Biochemist: What surface does this nanobody cover on its target, a PemK/MazF family toxin from a type II toxin-antitoxin system of the Terrabacteria group?

The target sequence is MVTAATPAHGELWHYLPTIAGREKPSSLGGDRVLIVSRTAANAILPTVLAVPVELTPKMPGLAVPFSDADPLPGLSAVVYRITPVYRPWLQDRIGVVSESTLRQVVGALVGLVAPDTVISPER

The starting nanobody is EVQLVESGGGLVQPGGSLTLSCAASGFKISNYIMAWYRQAPGKKRELVAYILESKRTDYMKSVKGRFTISRDNAKNSVYLQMNSLRAEDTAVYYCAAYSPDRSRSYWGQGTLVTVSS

Structural biologist: It covers a patch of strands and loops that mixes hydrophobic and charged side chains. The target's strands supply H14, R32 and I94, and its loops supply L72, P73, L75 and D92. All the structures and binding changes we discuss are computed predictions, not measurements.

Biochemist: The first round is I33F/Y50G. What do those binder residues touch, and what happens?

Structural biologist: I33 in CDR1 rests against target I94, while Y50 in CDR2 hydrogen-bonds to target R32 and lies against L72. The predicted effect is strongly negative, with no reliable placement of the nanobody. Glycine removes the tyrosine's ring and hydroxyl, and phenylalanine may crowd position 33, but either edit could be responsible. The start remains the parent, meaning the best design so far.

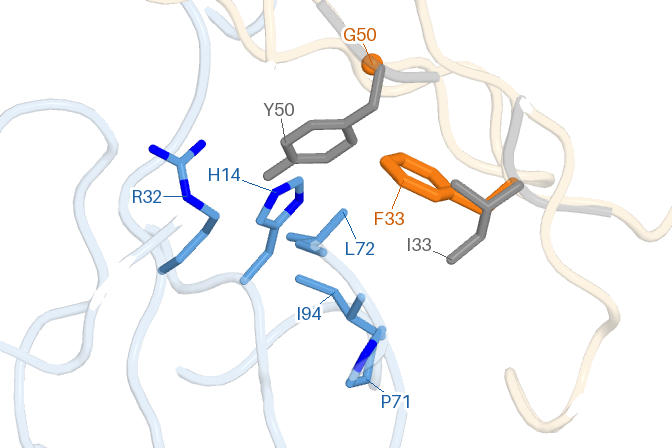
Binder edits I33F/Y50G near target H14, R32, L72 and I94, with old side chains gray, new ones orange and target residues blue. Only one of the repeated predictions is pictured each time, with dashes for its possible hydrogen bonds; the discussion ignores those that don't recur across predictions.

Biochemist: Next is R56F/D58N, in CDR2.

Structural biologist: R56 forms a salt bridge with target D92 and a hydrogen bond with H14, packing against both. D58 pairs with target R32. Computed binding goes down sharply, and the bound arrangement becomes uncertain. Both replacements are uncharged, so the likely cost is the loss of charge pairing on this part of the target.

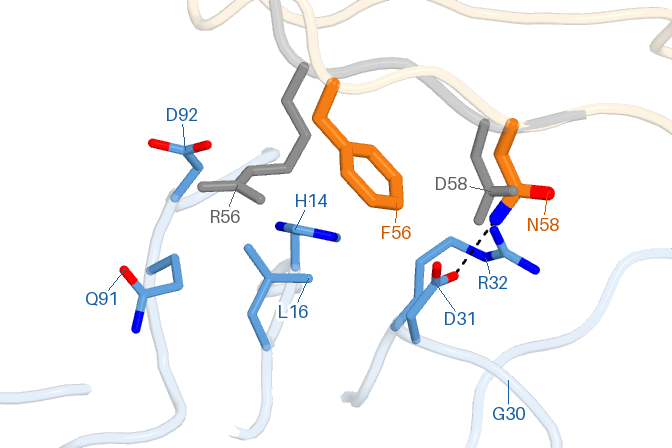
Binder edits R56F/D58N beside target H14, R32 and D92.

Biochemist: What about Y50V/S54D/R56N/R102I?

Structural biologist: Besides the Y50 and R56 contacts, this involves the hydrogen bond from S54 to target D92. R102 in CDR3 has no consistent partner. The set is predicted to be highly deleterious and yields no dependable complex. An aspartate at 54 could repel target D92 just as the arginine's positive charge disappears, though the individual effects can't be separated.

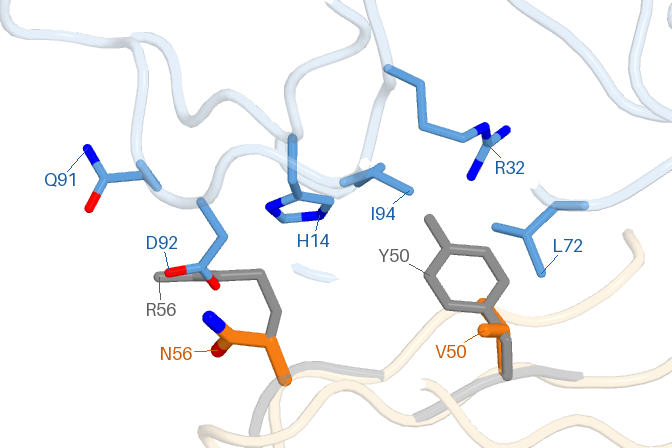
Binder edits Y50V/R56N, overlaid on the parent's pose, near target H14, R32, L72 and D92.

Biochemist: And L52F/D58S?

Structural biologist: L52 in CDR2 sits against target D92 and I94, and D58 has its salt bridge to target R32. Predicted binding is greatly reduced, and the new contacts can't be trusted. Serine gives up the charge, and a rigid ring may fit poorly in the leucine's place.

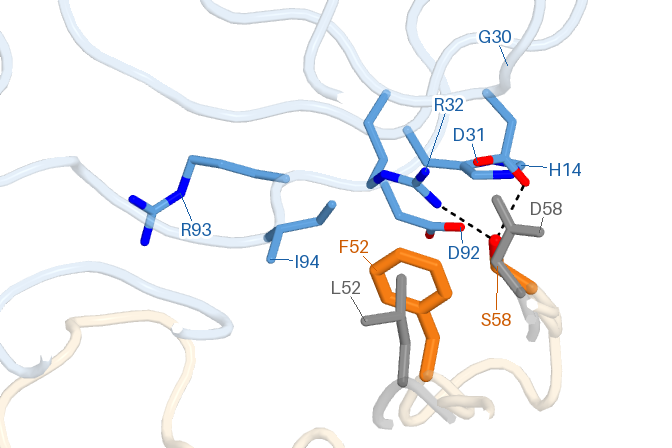
Binder edits L52F/D58S with target R32, D92 and I94.

Biochemist: What does D58L do alone, replacing that partner of target R32?

Structural biologist: It is predicted to weaken binding. The leucine packs against target R32 and L55, while binder R56 loses its packing on target D92. Nonpolar contact apparently doesn't repay the lost salt bridge.

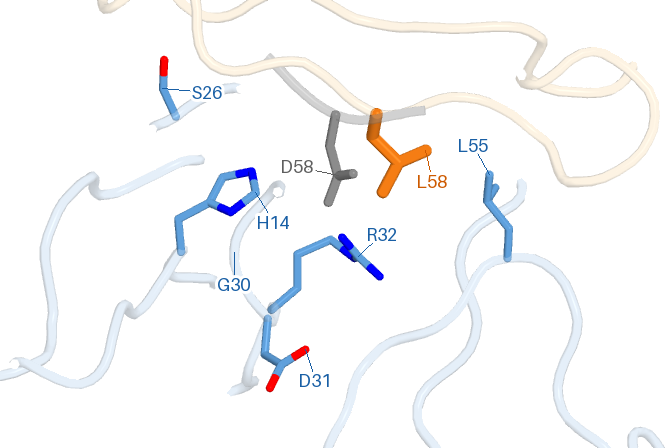
Binder edit D58L among target H14, D31, R32 and L55.

Biochemist: Then comes R56S/Y98E.

Structural biologist: R56 engages target H14 and D92, whereas Y98 in CDR3 makes no lasting contact. The predicted effect is large and negative, with no well-defined binding mode. Serine can't replace the salt bridge, and glutamate may be unwelcome near the acidic target loop carrying D70. Either could contribute.

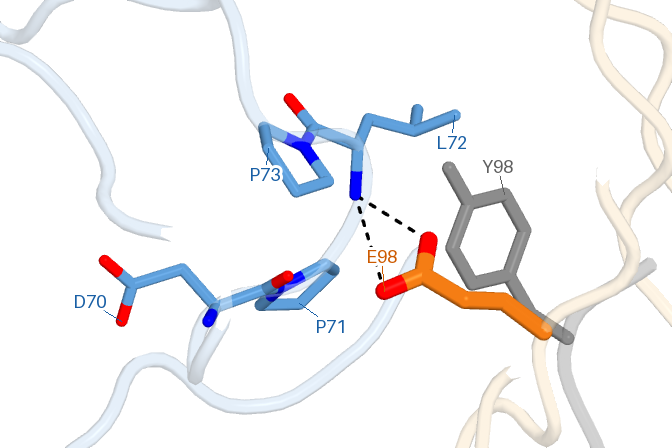
Binder edit Y98E beside target D70, P71, L72 and P73.

Biochemist: How does Y50W fare, at the tyrosine that meets target R32 and L72?

Structural biologist: Computed binding goes down steeply, and the nanobody has no convincing position on the target. Tryptophan is larger and lacks the hydroxyl, which suggests that being aromatic isn't enough here.

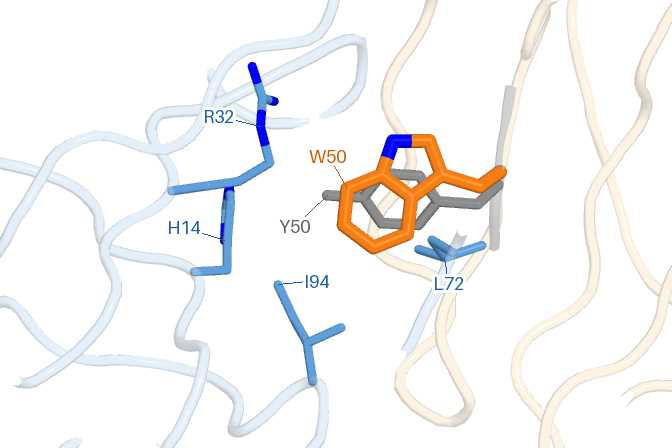
Binder edit Y50W with target H14, R32, L72 and I94.

Biochemist: Next is Y98R, at the CDR3 tyrosine without a regular partner.

Structural biologist: Predicted binding is improved, and this variant becomes the parent. The arginine hydrogen-bonds to the backbone of target D68 and D70 and lies along P71 and P73. Backbone carbonyls accept hydrogen bonds, so a long, positively charged donor probably suits this acidic loop, while its aliphatic stem can rest on the prolines.

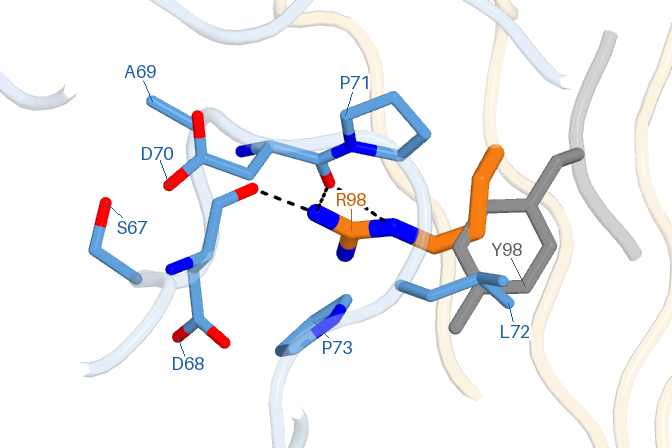
Binder edit Y98R beside target D68, D70, P71 and P73.

Biochemist: On that parent, what does R56G do?

Structural biologist: R56 still packs against target H14 and D92 and forms the salt bridge with D92. The edit is predicted to be deleterious. Glycine only grazes target H14, so losing the side chain's reach and charge is the likely cause, perhaps along with a more flexible loop.

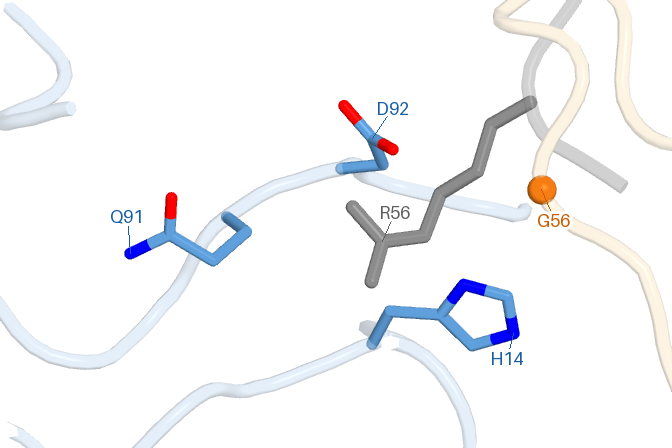
Binder edit R56G near target H14, Q91 and D92.

Biochemist: And Y50D?

Structural biologist: In this parent, Y50 hydrogen-bonds to target H14 and R32 and packs against H14 and L72. The edit is predicted to weaken binding greatly, leaving no credible docked arrangement. An acid near an arginine sounds attractive, but aspartate is probably too short and polar to stand in for the ring.

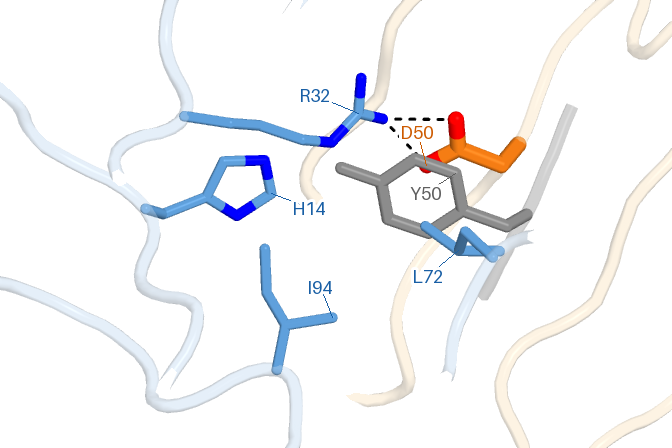
Binder edit Y50D facing target H14, R32, L72 and I94.

Biochemist: What happens with I33L/K55G?

Structural biologist: I33 touches target I94, and K55 in CDR2 has no persistent contact. The predicted effect is negative. L33 leans on target L72 instead. Binder M60 gains contact with target L55, and binder R102 bonds to the backbone of target I94. However, binder R98 comes off target P73, and binder P100 loses a backbone hydrogen bond to target V96. Leucine's different branching may shift the fit, although the glycine could also contribute.

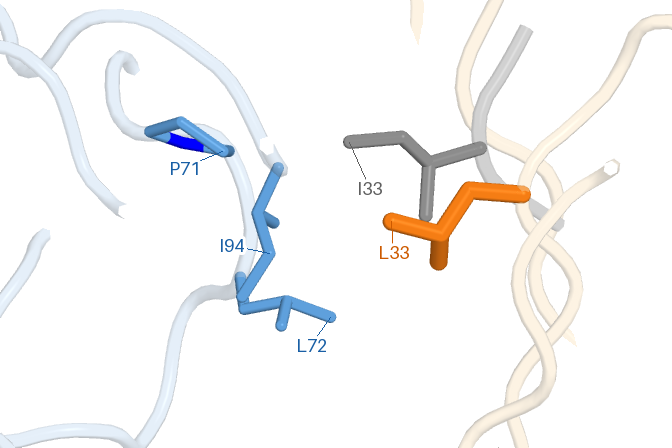
Binder edit I33L near target P71, L72 and I94.

Biochemist: Then Y50H, at the ring contacting target H14, R32 and L72?

Structural biologist: Predicted binding is much reduced, again without a trustworthy complex. Tryptophan, aspartate and histidine all fare badly as single edits, so the site seems to need tyrosine's particular combination of ring size and hydroxyl position.

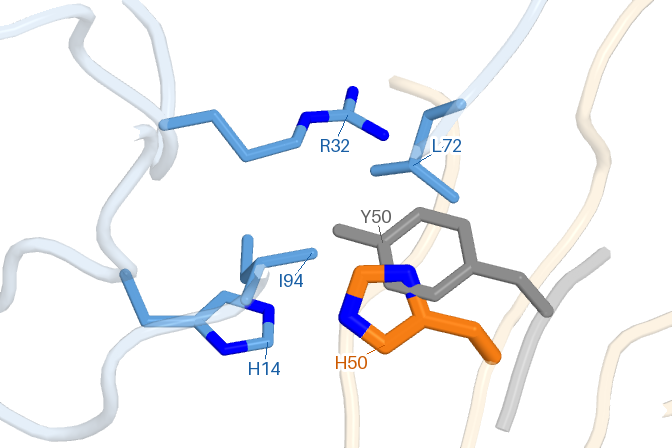
Binder edit Y50H among target H14, R32, L72 and I94.

Biochemist: How about R98K/S103T?

Structural biologist: R98 holds the backbone of target D68 and D70 and touches P71 and P73. S103, also in CDR3, has no stable contact. The pair is predicted to be about neutral, so the parent stays. Lysine reproduces those contacts and T103 remains unengaged, suggesting that another long, positive donor can serve at 98.

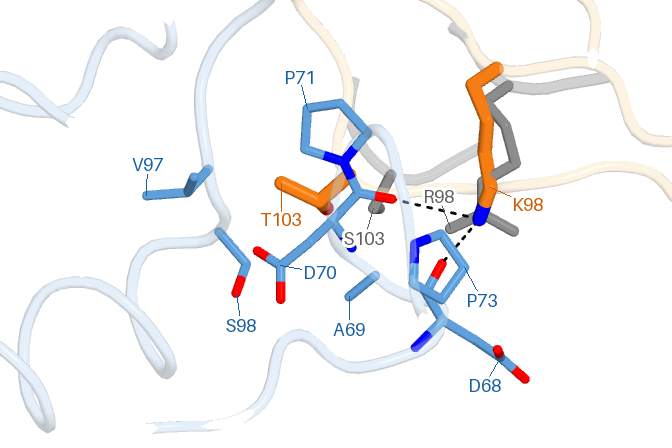
Binder edits R98K/S103T with target D68, D70, P71 and P73.

Biochemist: The next round is L52I/R102T.

Structural biologist: Here L52 contacts target I94, and R102 just brushes target A69. Computed binding goes up, and both edits pass into the new parent. I52 touches target D92 as well as I94, while T102 still only skims A69. Closer packing at 52 might help, but so might replacing the arginine, and neither edit is tested alone.

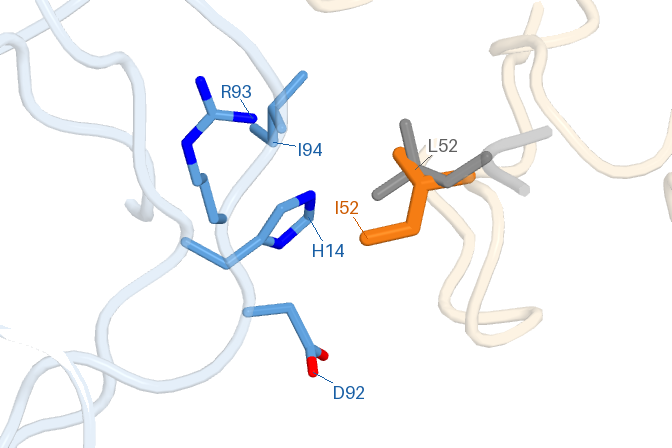
Binder edit L52I beside target H14, D92, R93 and I94.

Biochemist: What follows from I52L/E53S/K55G/R104S?

Structural biologist: I52 lies against target D92 and I94. E53 and K55 in CDR2 and R104 in CDR3 have no regular partners. The combination is predicted to be beneficial and becomes the parent. The restored leucine keeps the same contacts, so isoleucine isn't required for them, and the other edited residues stay unengaged.

Elsewhere, binder D58 gains packing on target H14, framework M60 meets target L55, and framework W107 hydrogen-bonds to target D68. Binder I33 and S103 lose contact with target P71 and A69, respectively. The edits may let the nanobody settle differently, but their own contacts don't explain the gain.

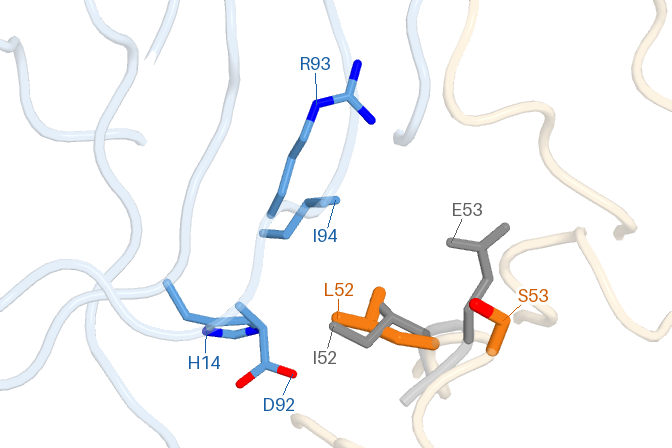
Binder edits I52L/E53S near target H14, D92, R93 and I94.

Biochemist: What about R56K, where the arginine packs against target H14 and D92 and pairs with the latter's charge?

Structural biologist: Predicted binding is essentially unchanged, and the parent keeps arginine. Lysine retains the packing without the salt bridge. Binder D58 leaves target H14 and comes close to the like-charged target D31, while binder M60 loses target L55. Compared with glycine earlier, this suggests that a long, positive side chain matters more than that exact salt bridge.

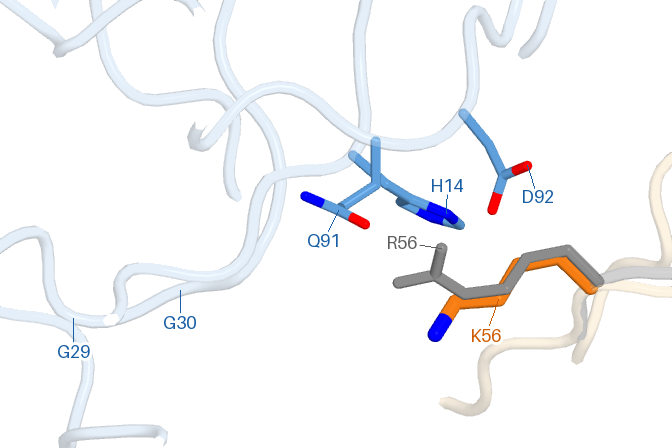
Binder edit R56K with target H14, Q91 and D92.

Biochemist: And I29L/S53T/R98K/S99Q?

Structural biologist: I29 in CDR1 and S53 have no steady partners, and S99 in CDR3 lightly touches target P71. R98 now bonds to the backbone of target D68, D70 and P71, forms a salt bridge with D68, and packs against P71 and P73. Computed binding goes down.

K98 keeps the packing and the bonds to the target's D68 and D70 backbone, but lacks the P71 bond and the salt bridge. The other edited residues make no consistent contact. Binder W107 releases target D68, which pairs with binder R45, and binder S103 regains target A69. Lysine may fall short of arginine's fuller network in this parent, but it was tolerated before, so the accompanying edits may be responsible.

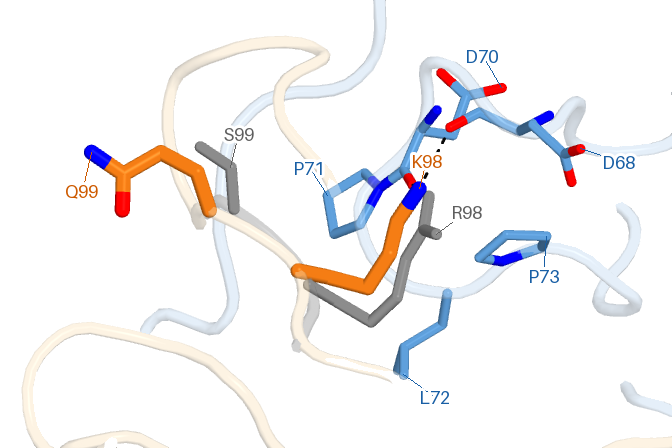
Binder edits R98K/S99Q beside target D68, D70, P71 and P73.

Biochemist: Next is R98M/T102Y.

Structural biologist: R98 has that same network, and T102 now has no lasting contact. The pair is predicted to weaken binding. Methionine lies against target L72 and P73 without the polar bonds, and Y102 finds no partner. Binder L52 loses target D92 and binder W107 loses target D68, while binder R45 pairs with D68 and binder S103 packs and hydrogen-bonds at target A69. Length without charge or donors is probably insufficient at 98, though Y102 may share the cost.

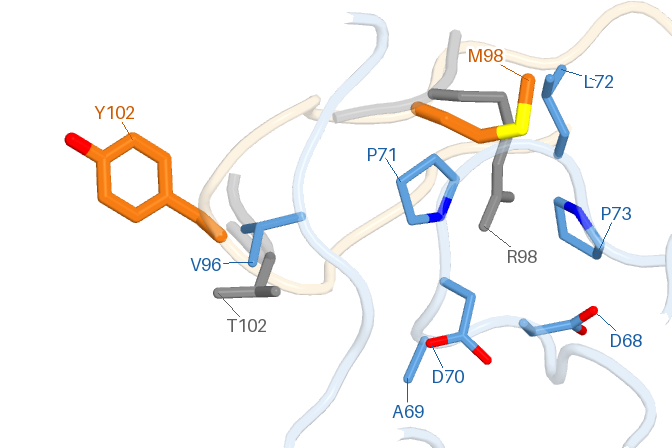
Binder edits R98M/T102Y near target D68, A69, L72 and P73.

Biochemist: What does R98Y/S99K do, given R98's bonds to the target loop and S99's glancing contact with target P71?

Structural biologist: The predicted effect is strongly negative. Tyrosine rests on target L72 and P73 with none of arginine's hydrogen bonds, and K99 stays unengaged. Binder M60 and W107 also lose target L55 and D68, respectively. A positive charge next door apparently can't substitute for one at 98, although S99K could carry its own penalty.

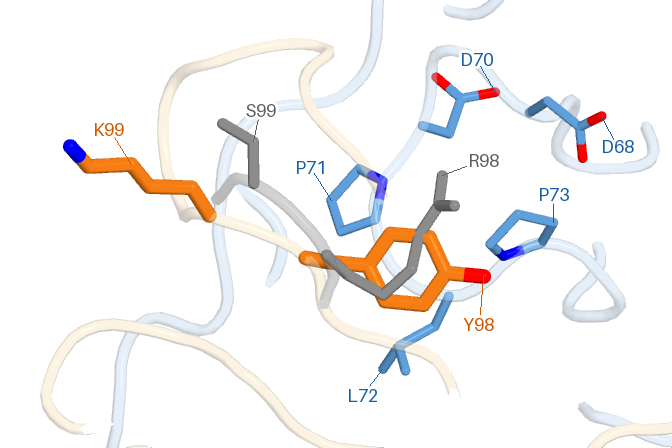
Binder edits R98Y/S99K with target D68, P71, L72 and P73.

Biochemist: Which design is best overall?

Structural biologist: It is the parent formed by I52L/E53S/K55G/R104S, whose predicted binding is greatly improved over the start and whose interface is modelled with confidence. Its net edits are E53S/K55G/Y98R/R102T/R104S.

Its sequence is EVQLVESGGGLVQPGGSLTLSCAASGFKISNYIMAWYRQAPGKKRELVAYILSSGRTDYMKSVKGRFTISRDNAKNSVYLQMNSLRAEDTAVYYCAARSPDTSSSYWGQGTLVTVSS

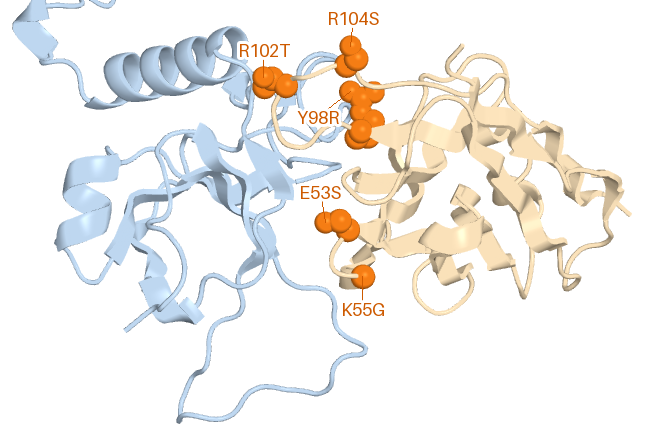
The whole final complex, with the target pale blue, the binder pale orange and side chains that differ from the start as orange spheres.

Biochemist: So what does this target want from a binder?

Structural biologist: The predictions favor a CDR2 that matches both shape and charge. That means tyrosine at 50 against target H14 and L72, aspartate at 58 opposite target R32, and arginine or lysine at 56 beside target H14 and D92. Leucine or isoleucine at 52 joins binder I33 in covering target I94. In CDR3, they favor a long, positive hydrogen-bond donor at 98 for the target loop from D68 to P73, with arginine making the fullest set of contacts.

Other modelled contacts support these, though no single edit tests them. Binder S54 bonds to target D92, and binder P100 and D101 meet target V96 and R93. From the framework, Y37 engages target P73, L47 covers target L72 and L75, M60 touches target L55, and W107 bonds to target D68.

The predictions argue against replacing Y50, even with another ring, stripping the side chain from 56, or removing the charge at 58 or 98. Small residues at 53, 55, 102 and 104 accompany better computed binding, but the evidence for them comes only from combined edits.